# Designing a minibinder against a DUF3168 protein

How does a small protein grip a surface built mostly of β-strands? Such a site offers backbone groups that need hydrogen-bond partners, and here it also mixes oily side chains with charges of both signs. The target is a DUF3168 domain-containing protein from Peptoniphilaceae, and the binder has 92 residues.

Target sequence: MINFKPEIVKILKKVNNNVVESFPNNWSKFPILVYEEENNTPYTIAIEGECLTLLRYRIEIYSNSSTSEIKGKIDELMTVRGFTRSMSLDSNDLQGRRHSVMRYEGVIDLKDNKIYRA

Starting binder: SGEAKRLFEEYIEEVEDPERRRELREILNILAKVFEFRVERGPGGSKKLLASAKIKVKGREWSIDADAPLTPEHAAANILDMYRVLKYILSQ

Here is the predicted structure of the unmutated complex.
């Protein structure tokens, strides 16, 4: 099983240093970037004995202001790495707190370290 | 709309674990009472879920808007993600 979480953390820290896994544990500093690995399973295509792994990540943003710029930067970096975004969810309240959720998916080939469309 | 809910129900029945299927059905029923679901057709006959909700909690109004692929492979994840956001809002 590949451990891809360190690379996700590196990507997110290019956008903001406040990165946590699964759930925020400190709500005193915004924005907060959250990641969770939702899938890391063998992905077999019957061509060659390649080691392919399906990766799915949920990435969340909590902010006191618009998340649009942060979403755009994360989407750019994840897309450059080879992931495809398969979900977007936004919620907000009248007091200005914003919450965005995105899901990214891809298949990593361990031989060339490239991520392909699933 | 009822189309999206019926598609979710159909896709949930493809889940092998009966306990998992039961959990997803219960959550979908909750979501259907809170969210307005719409199905949007895209290129190649693909289907997309558009979901929206407005929720008032302790005098604060929350607006939720989601889009996601509406396929058997994504159905469970879509249901769970919407439920996670709903729980977060209700805990505020």
């Amino acid at each position: 099983m590949i451990n891809f979480k360190p690379e996700i953390v590196k990507i997110l820290k290019k956008v903001n240093n406040n990165v946590v896994e699964s759930f925020p544990n400190n709500w005193s500093k915004f924005p907060i970037l959250v990641y969770e690995e939702e899938n890391n399973t063998p992905y077999t295509i019957a061509i060659e004995g390649e080691c392919l792994t399906l990766l799915r990540y949920r990435i969340e943003i909590y902010s006191n202001s618009s998340t649009s710029e942060i979403k755009g930067k994360i989407d750019e970096l994840m897309t450059v790495r080879g992931f495809t975004r398969s979900m977007s969810l936004d919620s907000n309240d009248l007091q200005g707190r914003r919450h965005s959720v995105m899901r990214y998916e891809g298949v990593i080939d361990l031989k060339d370290n490239k991520i392909y469309r699933a | 709309s009822g189309e999206a809910k019926r598609l979710f129900e159909e896709y949930i029945e493809e889940v092998e674990d009966p306990e998992r299927r039961r959990e997803l059905r219960e959550i979908l029923n909750i979501l259907a009472k809170v969210f307005e679901f719409r199905v949007e057709r895209g290129p190649g006959g693909s289907k997309k879920l558009l979901a929206s909700a407005k929720i008032k909690v302790k005098g604060r109004e929350w607006s939720i808007d989601a889009d996601a692929p509406l396929t058997p492979e994504h159905a469970a994840a879509n249901i769970l993600d919407m439920y996670r956001v709903l729980k977060y809002i209700l805990s505020q």

All structures and outcomes here come from computer prediction, with no binding measured. The starting binder lays its third strand along target residues Ser86 to Leu94 and rests its third helix across the neighboring sheet. Every substitution is in the binder, and each mutant is built on, and compared with, the best design so far.

## 1. Asp65→Lys

Q: Asp65, in the third strand, shares a backbone hydrogen bond with target Asp90. After Asp65→Lys, is predicted binding up, down or flat?

A: Up, and Lys65 is carried forward. The backbone bond remains and no salt bridge appears. The gain may come from removing a negative charge beside the target's aspartate.

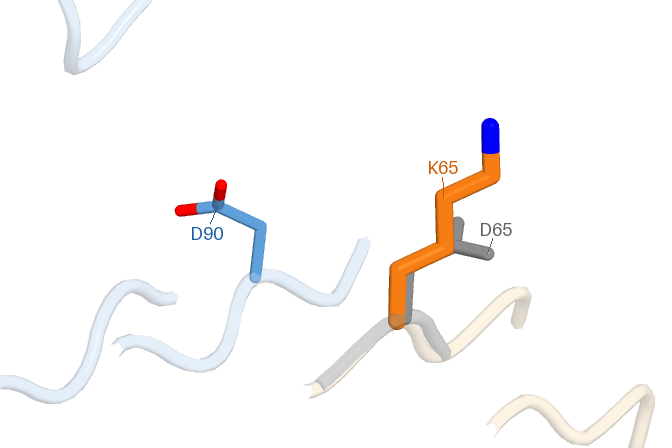
Asp65→Lys beside target Asp90, with the old side chain gray, the new one orange and the target blue. Here and below, any dashes link polar atoms that lie close in one sampled model; the discussion ignores those that don't recur across predictions.

## 2. Asp67→Glu and Ala68→Thr

Q: Along the same strand, Asp67 pairs its backbone with target Ser88, and Ala68 touches target Met87. What is the predicted verdict on Asp67→Glu with Ala68→Thr?

A: Very unfavorable, and both are dropped. The binder no longer has a reliable placement. Branched threonine may crowd Met87, but this mutant cannot separate the two substitutions.

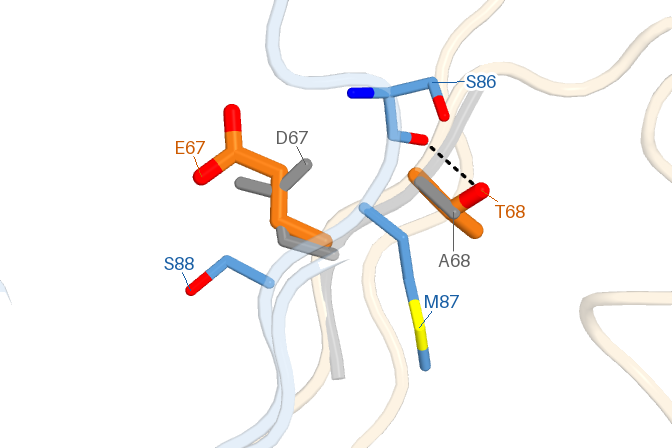
Asp67→Glu and Ala68→Thr near target Ser86, Met87 and Ser88.

## 3. Ala66→Gln and Ala68→Glu

Q: These strand alanines lie against target Leu89 and Met87, respectively. Are Ala66→Gln and Ala68→Glu together expected to strengthen binding?

A: No, predicted binding is far weaker, and neither is kept. The docking becomes uncertain. Either long, polar side chain could be costly to bury against these oily residues.

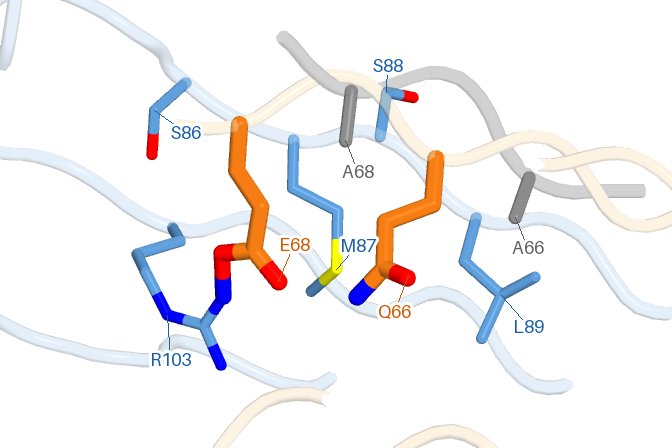
Ala66→Gln and Ala68→Glu near target Met87, Leu89 and Arg103.

## 4. Ala77→Tyr

Q: Ala77, in the third helix, hydrogen-bonds to target Arg103 through its backbone. Is Ala77→Tyr predicted to strengthen or weaken binding?

A: To weaken it, so alanine stays. Tyrosine keeps that bond, touches target Glu38, Arg56 and Arg103, and hydrogen-bonds to the Glu38 backbone. Binder Gln92 also gains a bond to target Arg97. These added contacts do not explain the decline.

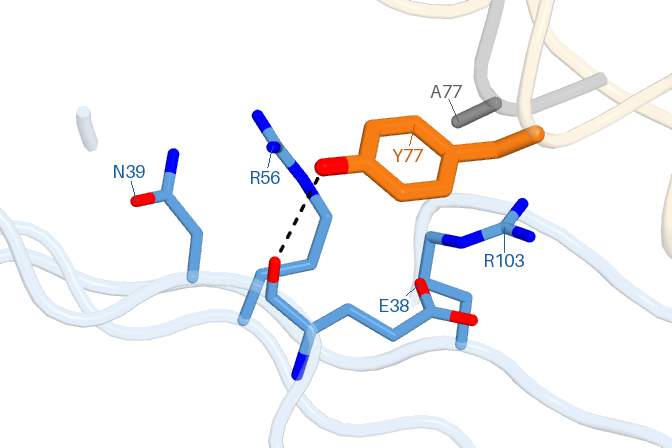
Ala77→Tyr among target Glu38, Asn39, Arg56 and Arg103.

## 5. Ile64→Lys and Val85→Leu

Q: Strand residue Ile64 touches target Leu89 and Ser91, and helix residue Val85 also meets Leu89. Does predicted binding rise, fall or hold after Ile64→Lys with Val85→Leu?

A: It falls sharply, and the pair is discarded. No dependable arrangement emerges. Lysine may bury a charge in an oily cluster, or leucine may overfill it.

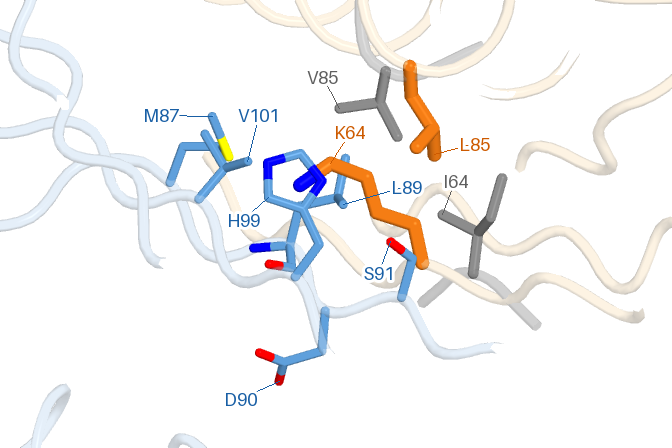
Ile64→Lys and Val85→Leu, overlaid on the earlier pose, near target Leu89, Ser91 and Val101.

## 6. Asp81→Gly

Q: Asp81, in the third helix, touches target Met87 and forms a salt bridge with Arg103, but sits near the like-charged Glu38. What is the computed verdict on Asp81→Gly?

A: Strongly unfavorable, so Asp81 remains. The binder's position becomes unclear. Losing the salt bridge probably outweighs any relief from repulsion, and flexible glycine may also loosen the helix.

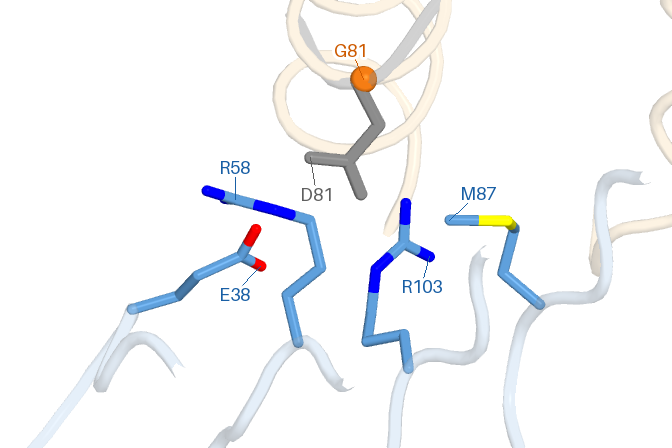
Asp81→Gly, overlaid on the earlier pose, near target Glu38, Met87 and Arg103.

## 7. Ala66→Leu and Asp67→Glu

Q: In the strand, Ala66 touches target Leu89 and Asp67 pairs with the target Ser88 backbone. Do Ala66→Leu and Asp67→Glu strengthen modelled binding?

A: Yes, and both are carried forward. Leu66 reaches Met87 as well as Leu89, and Glu67 keeps the backbone bond, although binder Ala77 and Asn78 lose their hydrogen bonds to target Arg103. Fuller hydrophobic packing is a plausible cause, but neither substitution is tested alone. Since Glu67 is tolerated here, Thr68 looks the likelier problem in mutant 2.

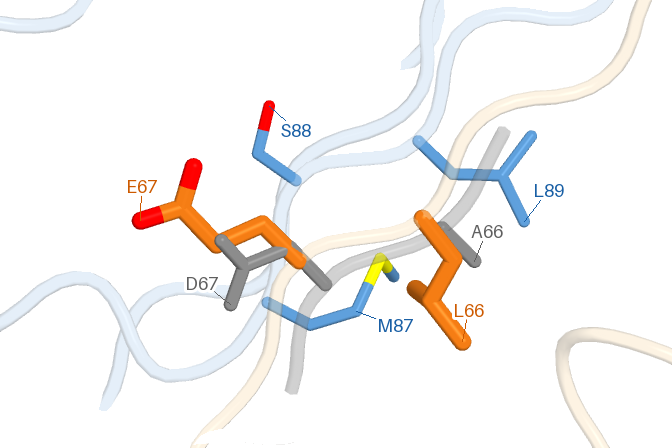
Ala66→Leu and Asp67→Glu beside target Met87, Ser88 and Leu89.

## 8. Ile27→Gln

Q: Ile27, in the second helix, has no lasting contact with the target. Is Ile27→Gln predicted to strengthen or weaken binding?

A: Neither; predicted binding stays about the same, and Ile27 is retained. Glutamine makes no steady contact either, which probably explains the indifference.

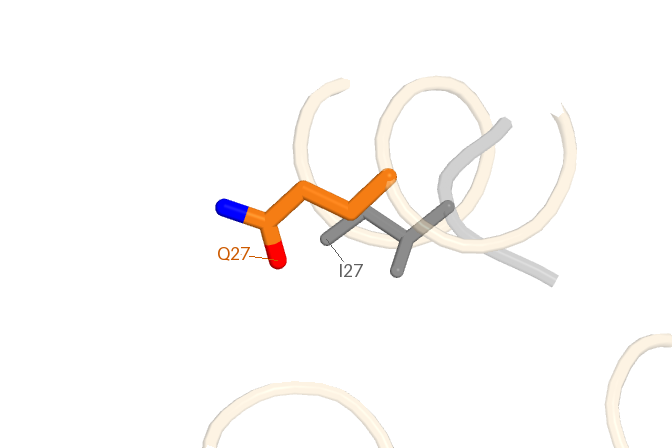
Ile27→Gln, with no target residue near enough to draw.

## 9. Pro18→Glu

Q: Pro18, also in the second helix, does not engage the target. After Pro18→Glu, is computed binding up, down or flat?

A: Flat, and proline stays. The added charge finds no target partner, apparently lying too far away to matter.

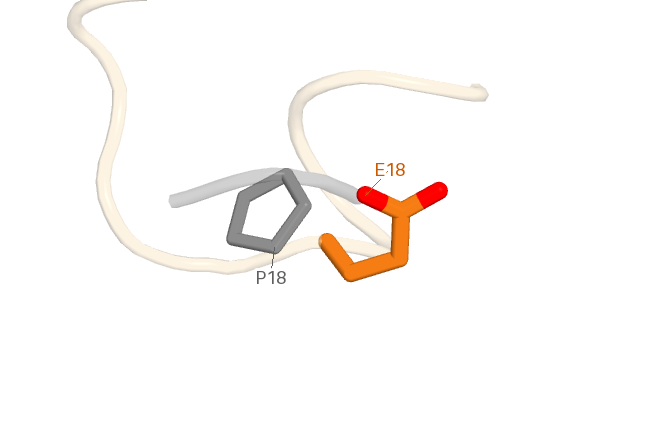
Pro18→Glu, with no target residue in range to draw.

## 10. Leu66→Ser

Q: Leu66 extends from the strand to target Met87 and Leu89. What is the predicted verdict on Leu66→Ser?

A: Far weaker binding, so leucine is kept. The complex loses its well-defined arrangement. Small size alone seems an unlikely cause, since designs with alanine here still dock. This spot probably dislikes polar groups, which would also fit the result with Gln66 in mutant 3.

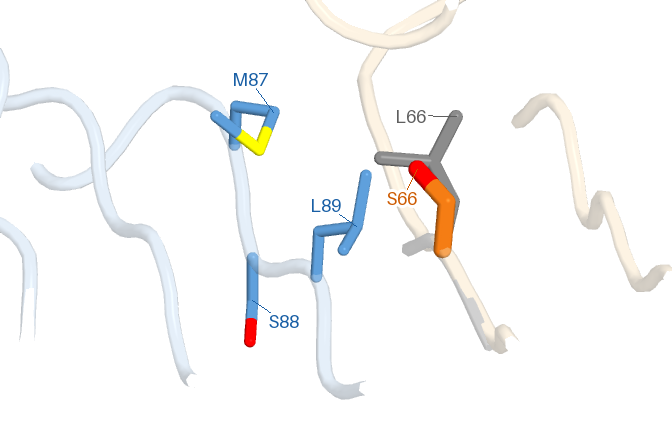
Leu66→Ser beside target Met87, Ser88 and Leu89.

## 11. Tyr88→Asn

Q: Tyr88, late in the third helix, rests against target Tyr62 and His99. Is Tyr88→Asn expected to strengthen binding?

A: No, predicted binding weakens, and tyrosine remains. Asparagine makes no steady target contact, presumably being too short to replace the ring. Binder Arg84 also loses its salt bridge to target Glu36 and its contact with Arg58, while binder Asp81 no longer sits near target Glu38, suggesting that the helix shifts.

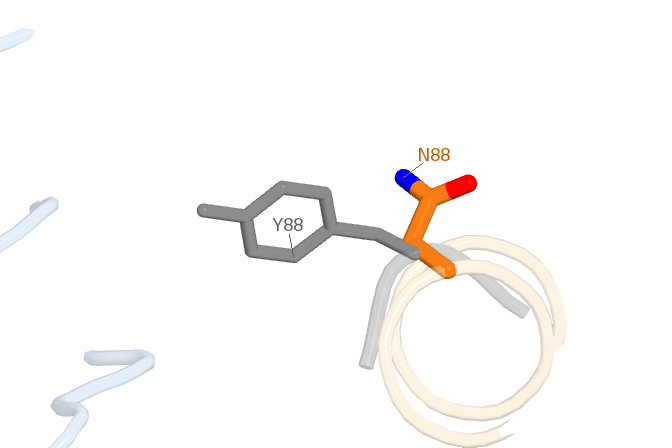
Tyr88→Asn, with the old binder overlaid on the new pose and no target residue close enough to draw.

## 12. Glu67→Arg and Arg84→Leu

Q: Glu67 pairs with the target Ser88 backbone. Helix residue Arg84 forms a salt bridge with target Glu36 and leans on the like-charged Arg58. Are Glu67→Arg and Arg84→Leu predicted to strengthen or weaken binding?

A: To weaken it greatly, and neither is adopted. No trustworthy placement is found. Leucine would forfeit the salt bridge and put an oily group among charges, though the charge reversal at 67 may contribute too.

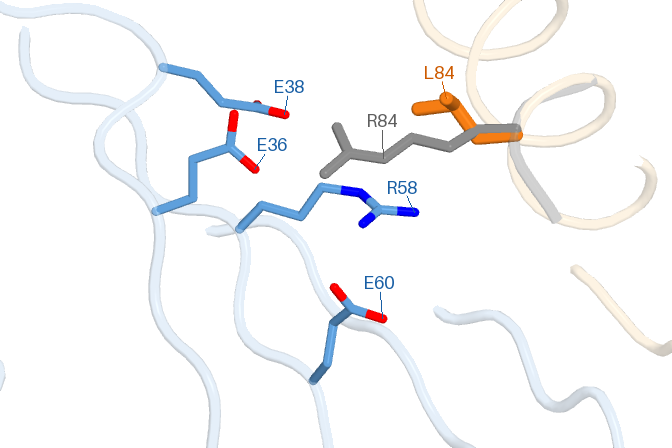
Arg84→Leu, overlaid on the earlier pose, among target Glu36, Glu38, Arg58 and Glu60.

## 13. Ala77→Tyr

Q: In the best design so far, helix residue Ala77 only grazes target Arg103. After Ala77→Tyr in this setting, is predicted binding up, down or flat?

A: Up, and Tyr77 is carried forward. The ring again meets target Glu38, Arg56 and Arg103, but now hydrogen-bonds to Arg56. The only sequence differences from mutant 4 are Leu66 and Glu67, which may seat the helix in a way that better suits tyrosine. A substitution's value can depend on the rest of the binder.

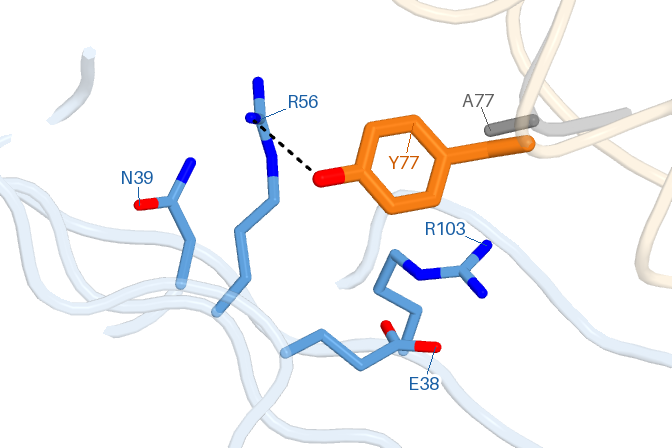
Ala77→Tyr surrounded by target Glu38, Asn39, Arg56 and Arg103.

## 14. Phe8→Leu and His74→Asn

Q: Phe8, in the first helix, has no steady target contact, while His74, in the third, hydrogen-bonds to target Glu105. What is the modelled verdict on Phe8→Leu with His74→Asn?

A: Much weaker binding, and both are dropped. Asn74 merely brushes Glu105, binder Tyr77 loses contact with target Glu38, and Leu8 stays clear of the target. The lost hydrogen bond is a likely cause, though Leu8 could disturb the binder's own fold.

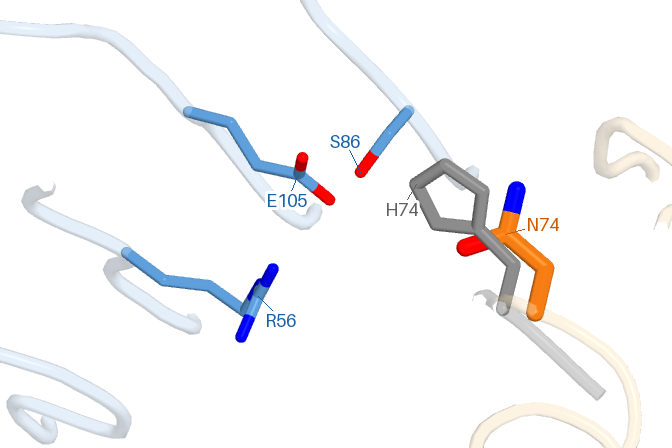
His74→Asn near target Arg56, Ser86 and Glu105.

## 15. Pro69→Ala

Q: Pro69, at the end of the third strand, touches target Ser86. Does Pro69→Ala strengthen predicted binding?

A: Yes, and Ala69 is carried forward. It forms a backbone hydrogen bond with Ser86, although binder Ser63 loses contact with target Leu94. Proline lacks a backbone NH, so alanine probably helps by supplying that donor and extending the strand pairing.

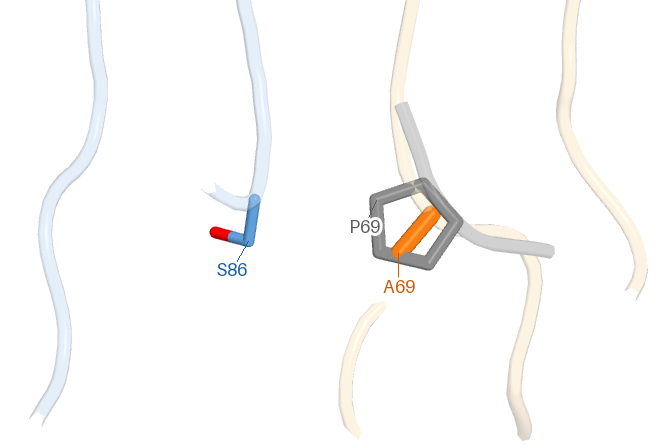
Pro69→Ala beside target Ser86.

## 16. Glu67→Asp and Glu73→Arg

Q: Glu67 pairs with the target Ser88 backbone, and helix residue Glu73 forms a salt bridge with target Arg56. Are Glu67→Asp and Glu73→Arg predicted to strengthen or weaken binding?

A: To weaken it greatly, so both glutamates stay. The binder's placement becomes unreliable. Earlier designs dock with Asp67, so the stronger suspect is Arg73, which would turn attraction to Arg56 into repulsion, though it is not tested alone.

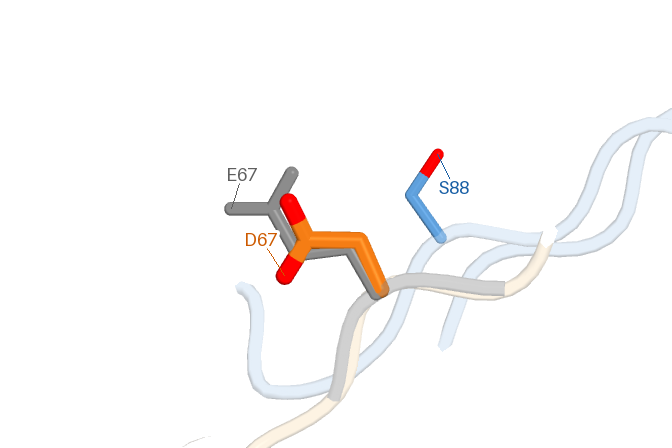
Glu67→Asp, overlaid on the earlier pose, beside target Ser88.

## What this target wants

The best design overall is mutant 15, carrying Asp65→Lys, Ala66→Leu, Asp67→Glu, Pro69→Ala and Ala77→Tyr. Its interface is confidently modelled, and its predicted binding is far better than the starting binder's.

Final binder: SGEAKRLFEEYIEEVEDPERRRELREILNILAKVFEFRVERGPGGSKKLLASAKIKVKGREWSIKLEAALTPEHAAYNILDMYRVLKYILSQ

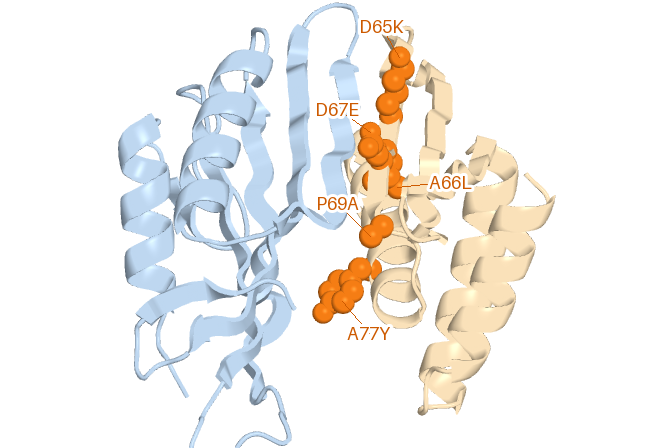
The final complex, with the target pale blue, the binder pale orange and the substituted side chains as orange spheres.

The predictions favor continuous strand pairing, with binder positions 61, 63, 65, 67 and 69 bonded to the backbones of target Leu94, Asn92, Asp90, Ser88 and Ser86. Lysine is preferred to aspartate at 65, and alanine to proline at 69. Over target Met87 and Leu89, they favor nonpolar side chains: binder Ile64, Leu66, Val85 and a small Ala68.

On the binder's helix, they favor acids at 73 and 81 facing target Arg56 and Arg103, histidine at 74 for target Glu105, and an aromatic ring at 88 against target Tyr62. Tyr77 helps only with Leu66 and Glu67 in place. Arg84 seems worth keeping, though the evidence for it, Ile64, Ala68, Glu73, His74 and Val85 comes only from paired substitutions.

The predictions argue against putting polar groups in the oily patch, removing or reversing the charges that face the target's arginines, and shrinking the ring at 88. The substitutions tried away from the interface, at 18 and 27, bring no predicted gain.